Designing a nanobody against a HicA-like toxin from Chromatiaceae

The target is the HicA-like toxin of a HicAB toxin-antitoxin system, and the binder is a nanobody of 113 residues.

Target sequence: MMVSTNPDVRALVRWALKQYPWLCLEPGSKHWRLRSERSQDFTPIPVSPSEFKVVKQLRAQIRRLAQQGRGLIDSKRR
Starting nanobody: QVQLVESGGGLVQPGRSLRLSCAASGYDFEFQPEAWYRQAPGKQRELVASINAAGVTNYADSVKGRFTISRDNGKNTVYLQMNSLKPEDTAVYYCNVVALNYWGQGTQVTVSS

This is the structural model for those sequences.
Amino acid sequence: MMVSTNPDVRALVRWALKQYPWLCLEPGSKHWRLRSERSQDFTPIPVSPSEFKVVKQLRAQIRRLAQQGRGLIDSKRR
Amino acid sequence: QVQLVESGGGLVQPGRSLRLSCAASGYDFEFQPEAWYRQAPGKQRELVASINAAGVTNYADSVKGRFTISRDNGKNTVYLQMNSLKPEDTAVYYCNVVALNYWGQGTQVTVSS
């Protein structure tokens, strides 16, 4: 039911959904996952990570997911 | 375990207002998009309004300017304020949590003289 029991993960996901409105959460087989309307990729959300570096790695994964499909549009803005 | 309970429907005269509520439980409400759909007799169920976790809303053309979707994450509730009601708005209104494909039981709205 819960996206994660880790408060830092919950805060990160909350931030991501506000920052990147084209992302959404969907249930996976073992984990909730963030999916983008702009790609076929997703990022699983750890339920109970114990280390800070896992949260930092998750942030980077979310940023990469959110940028997919935008590259062509952004490069033409020059 | 997942529950969506709609309320606030009724019989009203044209031009009046109703406010629908959908009380949610059994999932992390704040992270999920929520939507209102409606189904009139003999017609397909249609999207009325949606609101995502960031508060971004979307509306069917037939209700723009008259209906307002909102959410209260503290109460796990999504609302549909329906103003300037018309007979064409007569339908059963359903709450939906898109990611879980779960639906409430529906609440009847009837707009008639």

Both chains are numbered sequentially from their first residue, so nanobody positions do not follow an antibody numbering scheme. Every structure and every outcome below is computed; none has been tested in an assay.

The site on the target combines three kinds of surface. One helix offers the positive charges of R10 and R14 beside nonpolar V13 and L17. The strands add L25, P27 and W32, and loops contribute M1, M2, V3 and P21. In the starting model, the nanobody meets this surface mainly through its first CDR. D28 and E30 face the arginines, F31 sits among the nonpolar residues, and Q32 lies against W32. A53 in CDR2 touches L17, and L100 in CDR3 touches W32. Each design below is compared with the running best, which at first is the starting nanobody.

1. The first design carries D28N, in CDR1. D28 forms a salt bridge with target R10, hydrogen-bonds to the backbone of V3 and touches M2 and V3. The mutation is predicted to be very harmful, and the starting nanobody remains the running best. The model cannot place the variant reliably, so its contacts are unknown. A likely reason is charge: asparagine is similar in size to aspartate but is neutral, so it cannot pair with R10 in the same way.

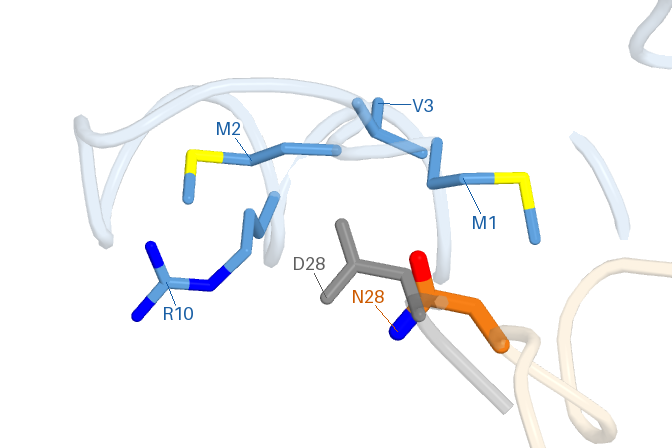
Close-up of D28N, with the old side chain gray, the new one orange and target residues M1, M2, V3 and R10 blue. Dashes in these pictures mark polar contacts in a single prediction; only those that persist from model to model count as bonds in the text.

2. This design combines N52G in CDR2 with L100P in CDR3. N52 only grazes target P21, while L100 rests against W32. Together the mutations are predicted to impair binding severely, so the running best is unchanged. No dependable arrangement emerges from the model. Both replacements remove side-chain bulk, which may weaken the contact with W32, but the pair cannot be separated.

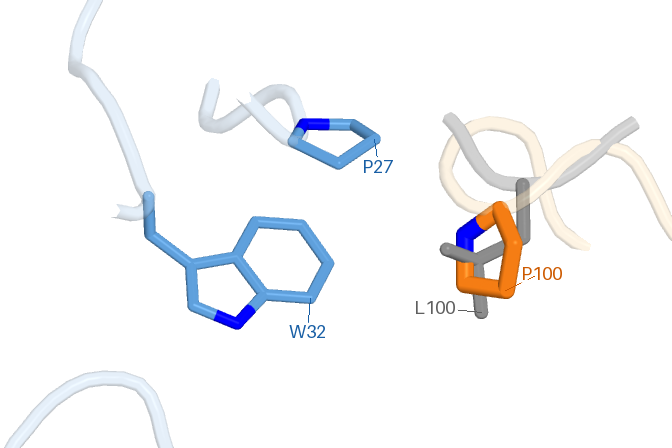
Close-up of L100P, laid onto the earlier design's pose, with target residues P27 and W32.

3. Here D28M and Q32I are tried together, both in CDR1. D28 has the R10 and V3 contacts described above, and Q32 lies against W32. The outcome is a large predicted loss, and the running best stays the same. The interface can no longer be modelled with confidence. Methionine has no charge to offer R10, which probably matters, though the share due to Q32I is unknown.

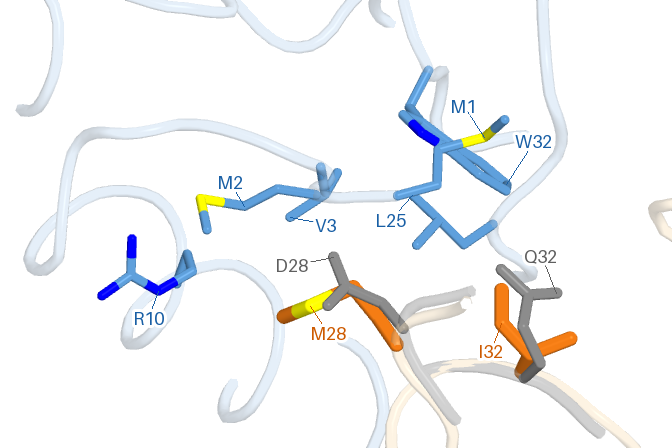
Close-up of D28M and Q32I, with target residues M1, M2, V3, R10, L25 and W32.

4. The next pair is F31Y in CDR1 and G55D in CDR2. F31 fills a pocket lined by target V3, R10, V13, R14, L17 and L25; G55 has no steady contact. The pair is predicted to improve binding and becomes the running best. Y31 keeps all the packing of F31 and adds hydrogen bonds to R14 and to the backbone of R10. Elsewhere, N52 now hydrogen-bonds to the backbone of P21 and A54 touches P21, while E30 leaves R10 but keeps its bridge to R14. The tyrosine hydroxyl probably helps, since it adds polarity without giving up the ring. D55 still touches nothing steadily, and its contribution is not isolated.

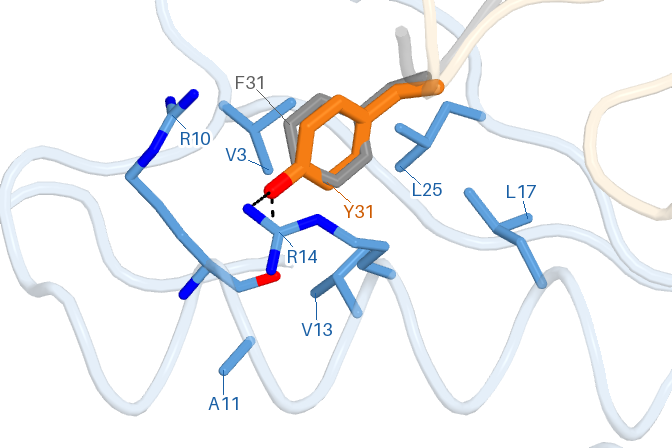
Close-up of F31Y, with target residues V3, R10, A11, V13, R14, L17 and L25.

5. E30N is the only mutation in this design. In the running best, E30 packs against target R14 and forms a salt bridge with it. The change is predicted to be very harmful and is not carried forward. The variant has no trustworthy modelled pose. Asparagine is shorter and uncharged, so losing the attraction to R14 is a plausible cause.

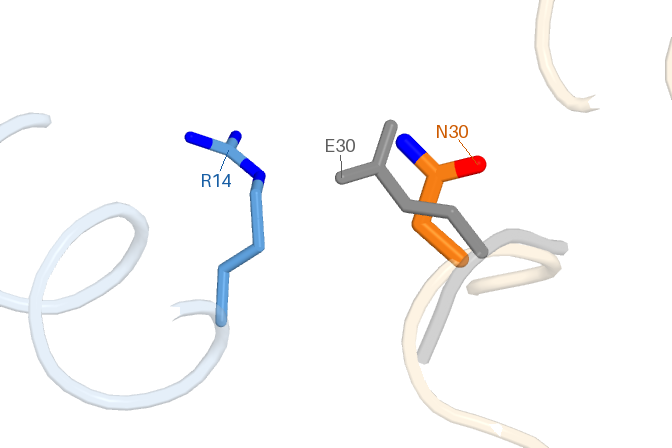
Close-up of E30N, laid onto the earlier design's pose, with target residue R14.

6. Y31L and L100Y come together. Y31 holds the pocket and its two hydrogen bonds, while L100 touches target M1 and W32. A large predicted loss follows, and the running best stands. Where the variant would sit is left unresolved. Leucine has neither the ring nor the hydroxyl of Y31, which may explain part of the loss, but L100Y could be responsible too.

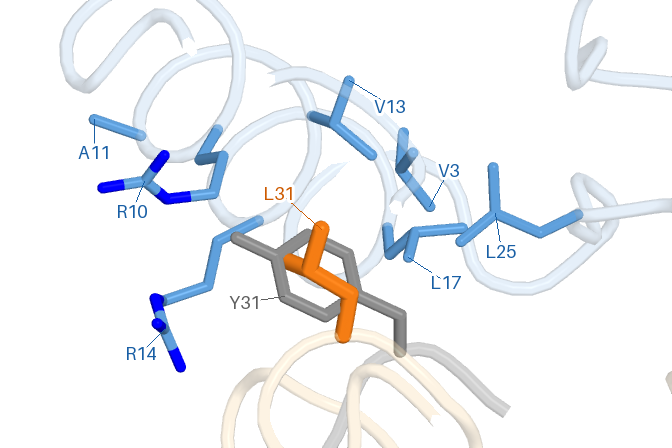
Close-up of Y31L, with target residues V3, R10, A11, V13, R14, L17 and L25.

7. This design pairs G26R in CDR1 with A53P in CDR2. G26 comes only loosely near target M1, and A53 packs on L17. The pair is predicted to impair binding badly, so neither mutation is kept. The model gives no reliable view of the new contacts. Proline restricts the backbone and arginine adds bulk and positive charge; either might disturb the fit.

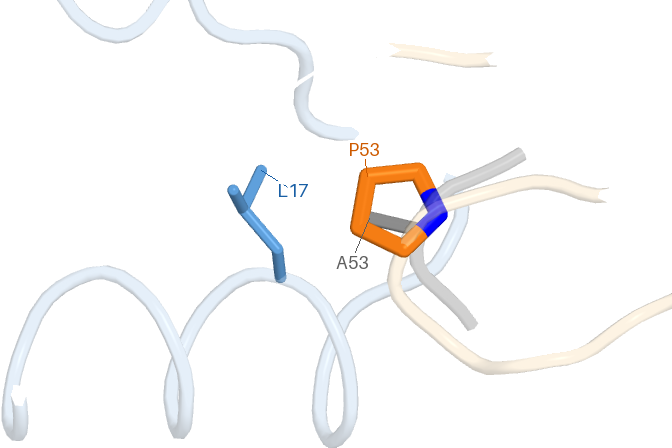
Close-up of A53P, with target residue L17.

8. D28G and Q32L are now combined. D28 again bridges to target R10 and hydrogen-bonds to the backbone of V3, and Q32 again covers W32. The result is a large predicted loss, leaving the running best in place. Confidence in the modelled complex is too low to read contacts. Glycine removes the acidic side chain altogether, a likely contributor, although Q32L is not tested separately.

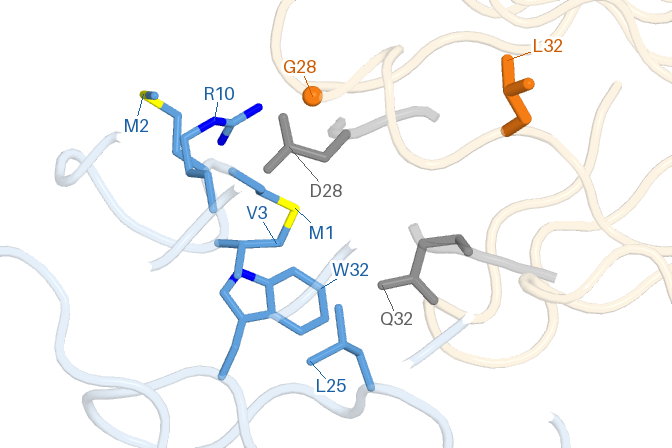
Close-up of D28G and Q32L, laid onto the earlier design's pose, with target residues M1, M2, V3, R10, L25 and W32.

9. D28E, made alone, keeps the negative charge at this position but lengthens the side chain. The aspartate it replaces has the same R10 and V3 contacts as before. The mutation is predicted to be harmful, a plain loss rather than a large one, and D28 is retained. E28 keeps the salt bridge, the hydrogen bond and the packing on V3. L100 gains contact with P27, but Y31 no longer packs on R10. The extra length may shift the neighbouring fit slightly.

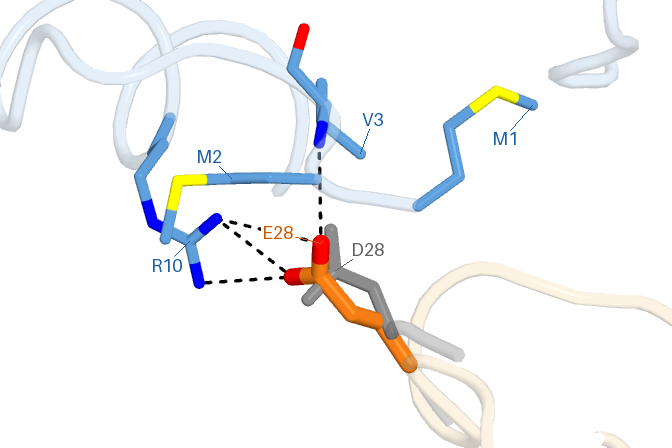
Close-up of D28E, with target residues M1, M2, V3 and R10.

10. Q32V and E34M change two CDR1 positions. Q32 packs on target W32, whereas E34 has no steady contact. Together they are predicted to be helpful, and the design becomes the running best. V32 still packs on W32, M34 still touches nothing steadily, and L100 now also reaches P27. A nonpolar valine may suit the tryptophan better than a polar glutamine, but the benefit cannot be divided between the two mutations.

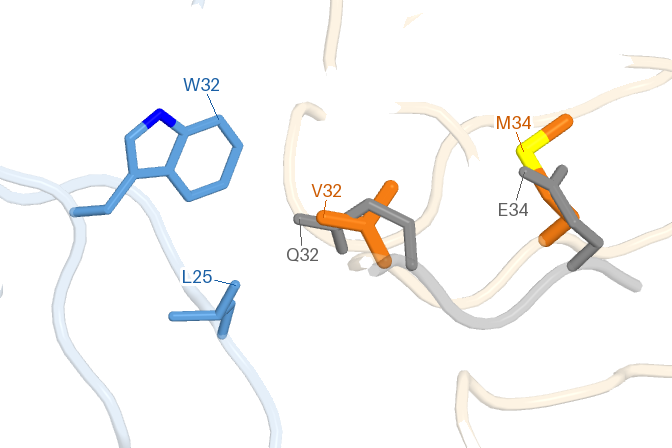
Close-up of Q32V and E34M, with target residues L25 and W32.

11. L100Y is now tried alone. L100 touches target M1, P27 and W32. The mutation is predicted to be very harmful, and L100 stays. Y100 still packs on P27 and W32 but loses M1. A larger side chain with a polar hydroxyl may fit this nonpolar patch less well, though one lost contact hardly accounts for so large an effect.

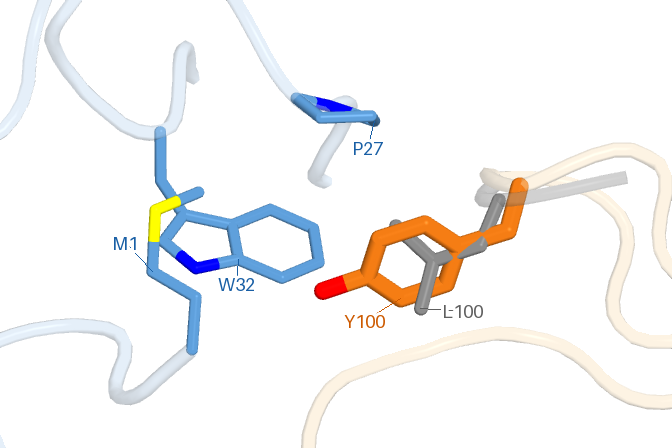
Close-up of L100Y, with target residues M1, P27 and W32.

12. N58L lies in CDR2, where N58 has no steady contact with the target. It is predicted to be harmless, with no real change in either direction, and the running best is kept. L58 makes no steady contact either, though Y102 now touches M1. That extra contact brings no clear predicted benefit.

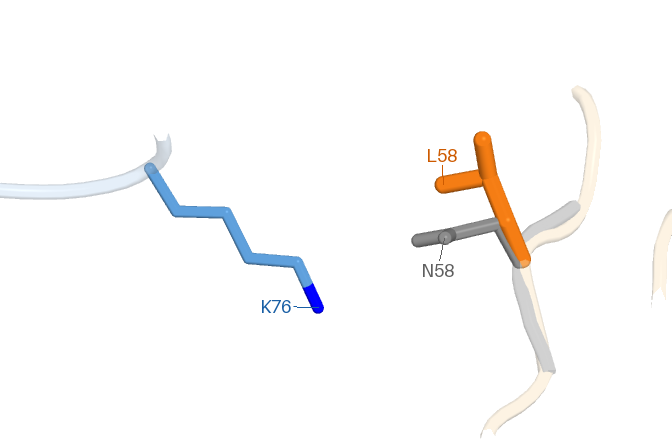
Close-up of N58L, with target residue K76.

13. N58D is paired with L100F. N58 makes no steady contact, while L100 packs on target M1, P27 and W32. The pair is predicted to impair binding, by a plain rather than a large margin, and is not adopted. F100 keeps all three contacts and D58 gains none, so the contact list does not explain the loss. The bulk of the phenylalanine ring is one possible cause.

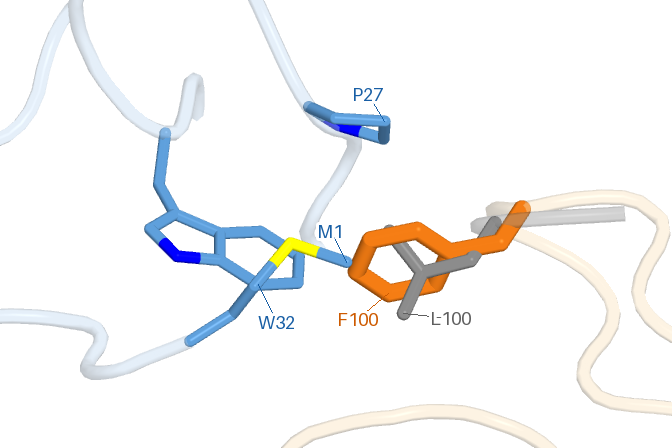
Close-up of L100F, with target residues M1, P27 and W32.

14. Y31F and V32Q return two positions to their starting residues. Y31 has its pocket and two hydrogen bonds, and V32 packs on target W32. The double change brings a large predicted loss, so Y31 and V32 remain. F31 loses both hydrogen bonds and its contact with L17, while Q32 still touches W32. E30 regains a bridge to R10, but N52 and A54 lose P21 and L100 loses M1. The missing hydroxyl probably contributes, alongside an unknown share from V32Q.

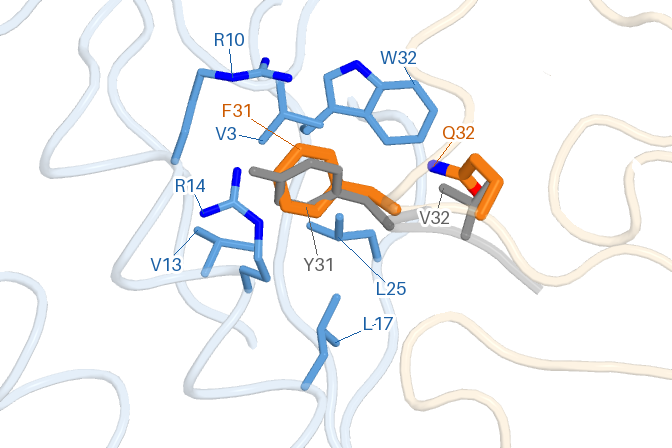
Close-up of Y31F and V32Q, with target residues V3, R10, V13, R14, L17, L25 and W32.

15. D28K in CDR1 is joined by V56A in CDR2. D28 bridges to target R10, hydrogen-bonds to the backbone of V3 and touches M2 and V3; V56 packs on P21. The pair is predicted to be very harmful and is set aside. Its binding pose cannot be modelled dependably. Lysine would put a positive charge near R10, so repulsion is a likely factor, with the smaller alanine a possible second one.

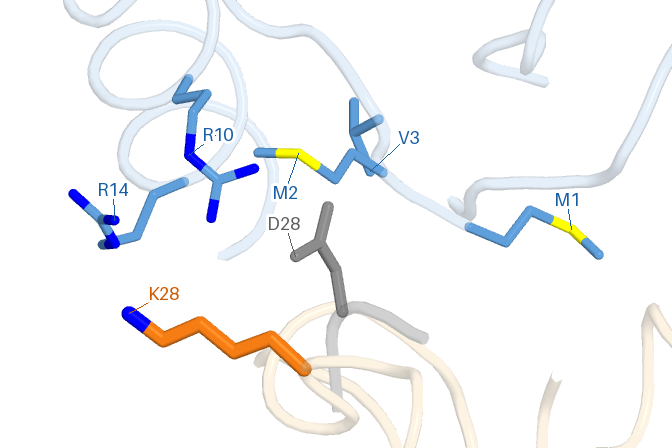
Close-up of D28K, laid onto the earlier design's pose, with target residues M1, M2, V3, R10 and R14.

16. Y27M and N52M are introduced together. Y27 lies only loosely near target M1, and N52 hydrogen-bonds to the backbone of P21. Another large predicted loss results, and the running best is unchanged. The model offers no firm placement for the variant. Methionine's side chain cannot replace asparagine's hydrogen bond, which may matter, but Y27M is not separated from it.

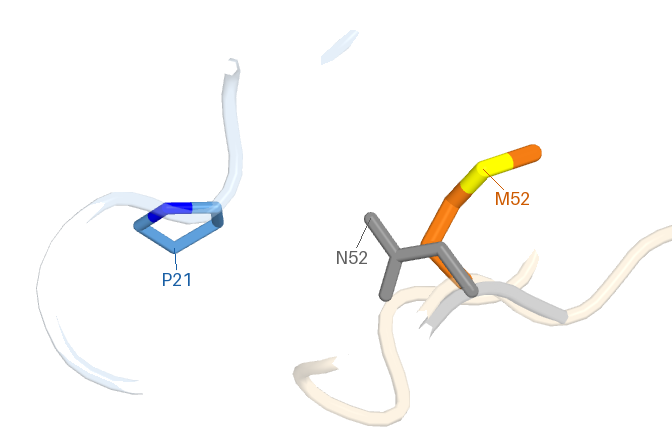
Close-up of N52M, laid onto the earlier design's pose, with target residue P21.

17. P33T changes a CDR1 residue that has no steady contact with the target. This single mutation is predicted to improve binding and becomes the running best. T33 has no steady contact either, so the contacts offer no explanation. An indirect effect on the shape of the loop is possible, but it is not shown.

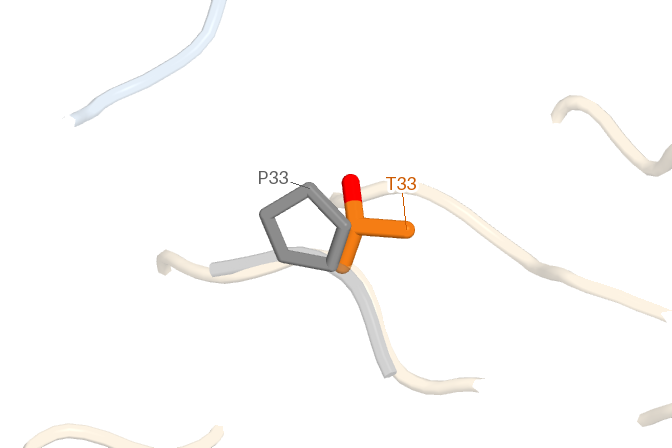
Close-up of P33T, with no target residue close enough to be drawn.

The last running best is the overall best. It carries F31Y, Q32V, P33T, E34M and G55D, and is predicted to be a large improvement on the starting nanobody, although confidence in its modelled interface is only moderate.

Final nanobody: QVQLVESGGGLVQPGRSLRLSCAASGYDFEYVTMAWYRQAPGKQRELVASINAADVTNYADSVKGRFTISRDNGKNTVYLQMNSLKPEDTAVYYCNVVALNYWGQGTQVTVSS

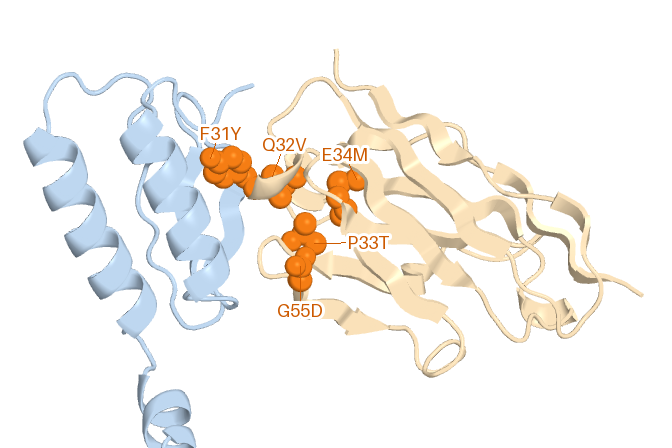
The whole final complex, with the target pale blue, the nanobody pale orange and the side chains that differ from the start shown as orange spheres.

What this target wants from a binder, as far as the predictions show, is acidic side chains for its arginines and a well-fitted nonpolar surface around them. At position 28, aspartate is favored. The neutral asparagine is predicted to be very harmful on its own, and even glutamate, which keeps the charge and the contacts, is predicted to be worse. Methionine, glycine and lysine also fare badly there, though always with a second mutation. At position 30, glutamate pairs with R14, and its one tested replacement, asparagine, brings a large predicted loss.

Position 31 favors an aromatic side chain that also carries a hydroxyl. Tyrosine fills the pocket between the helix, V3 and L25 and adds hydrogen bonds, but every test at this position came with another mutation. Position 32 faces W32. Valine appears in the favored design, yet isoleucine and leucine were tried only beside harmful kinds of change at D28, so they are not ruled out.

In CDR3, leucine at position 100 suits the patch formed by P27 and W32. Tyrosine is predicted to be much worse even alone; phenylalanine and proline also fare worse, but in pairs. In CDR2, the predictions favor keeping N52 for the backbone of P21, A53 against L17 and V56 against P21, with the caution that none of these was changed alone. Position 58 tolerates leucine. Finally, P33T is a reminder that a residue without target contacts can still matter to the prediction. The main things to avoid are losing the negative charges at 28 and 30, and placing a larger ring at 100.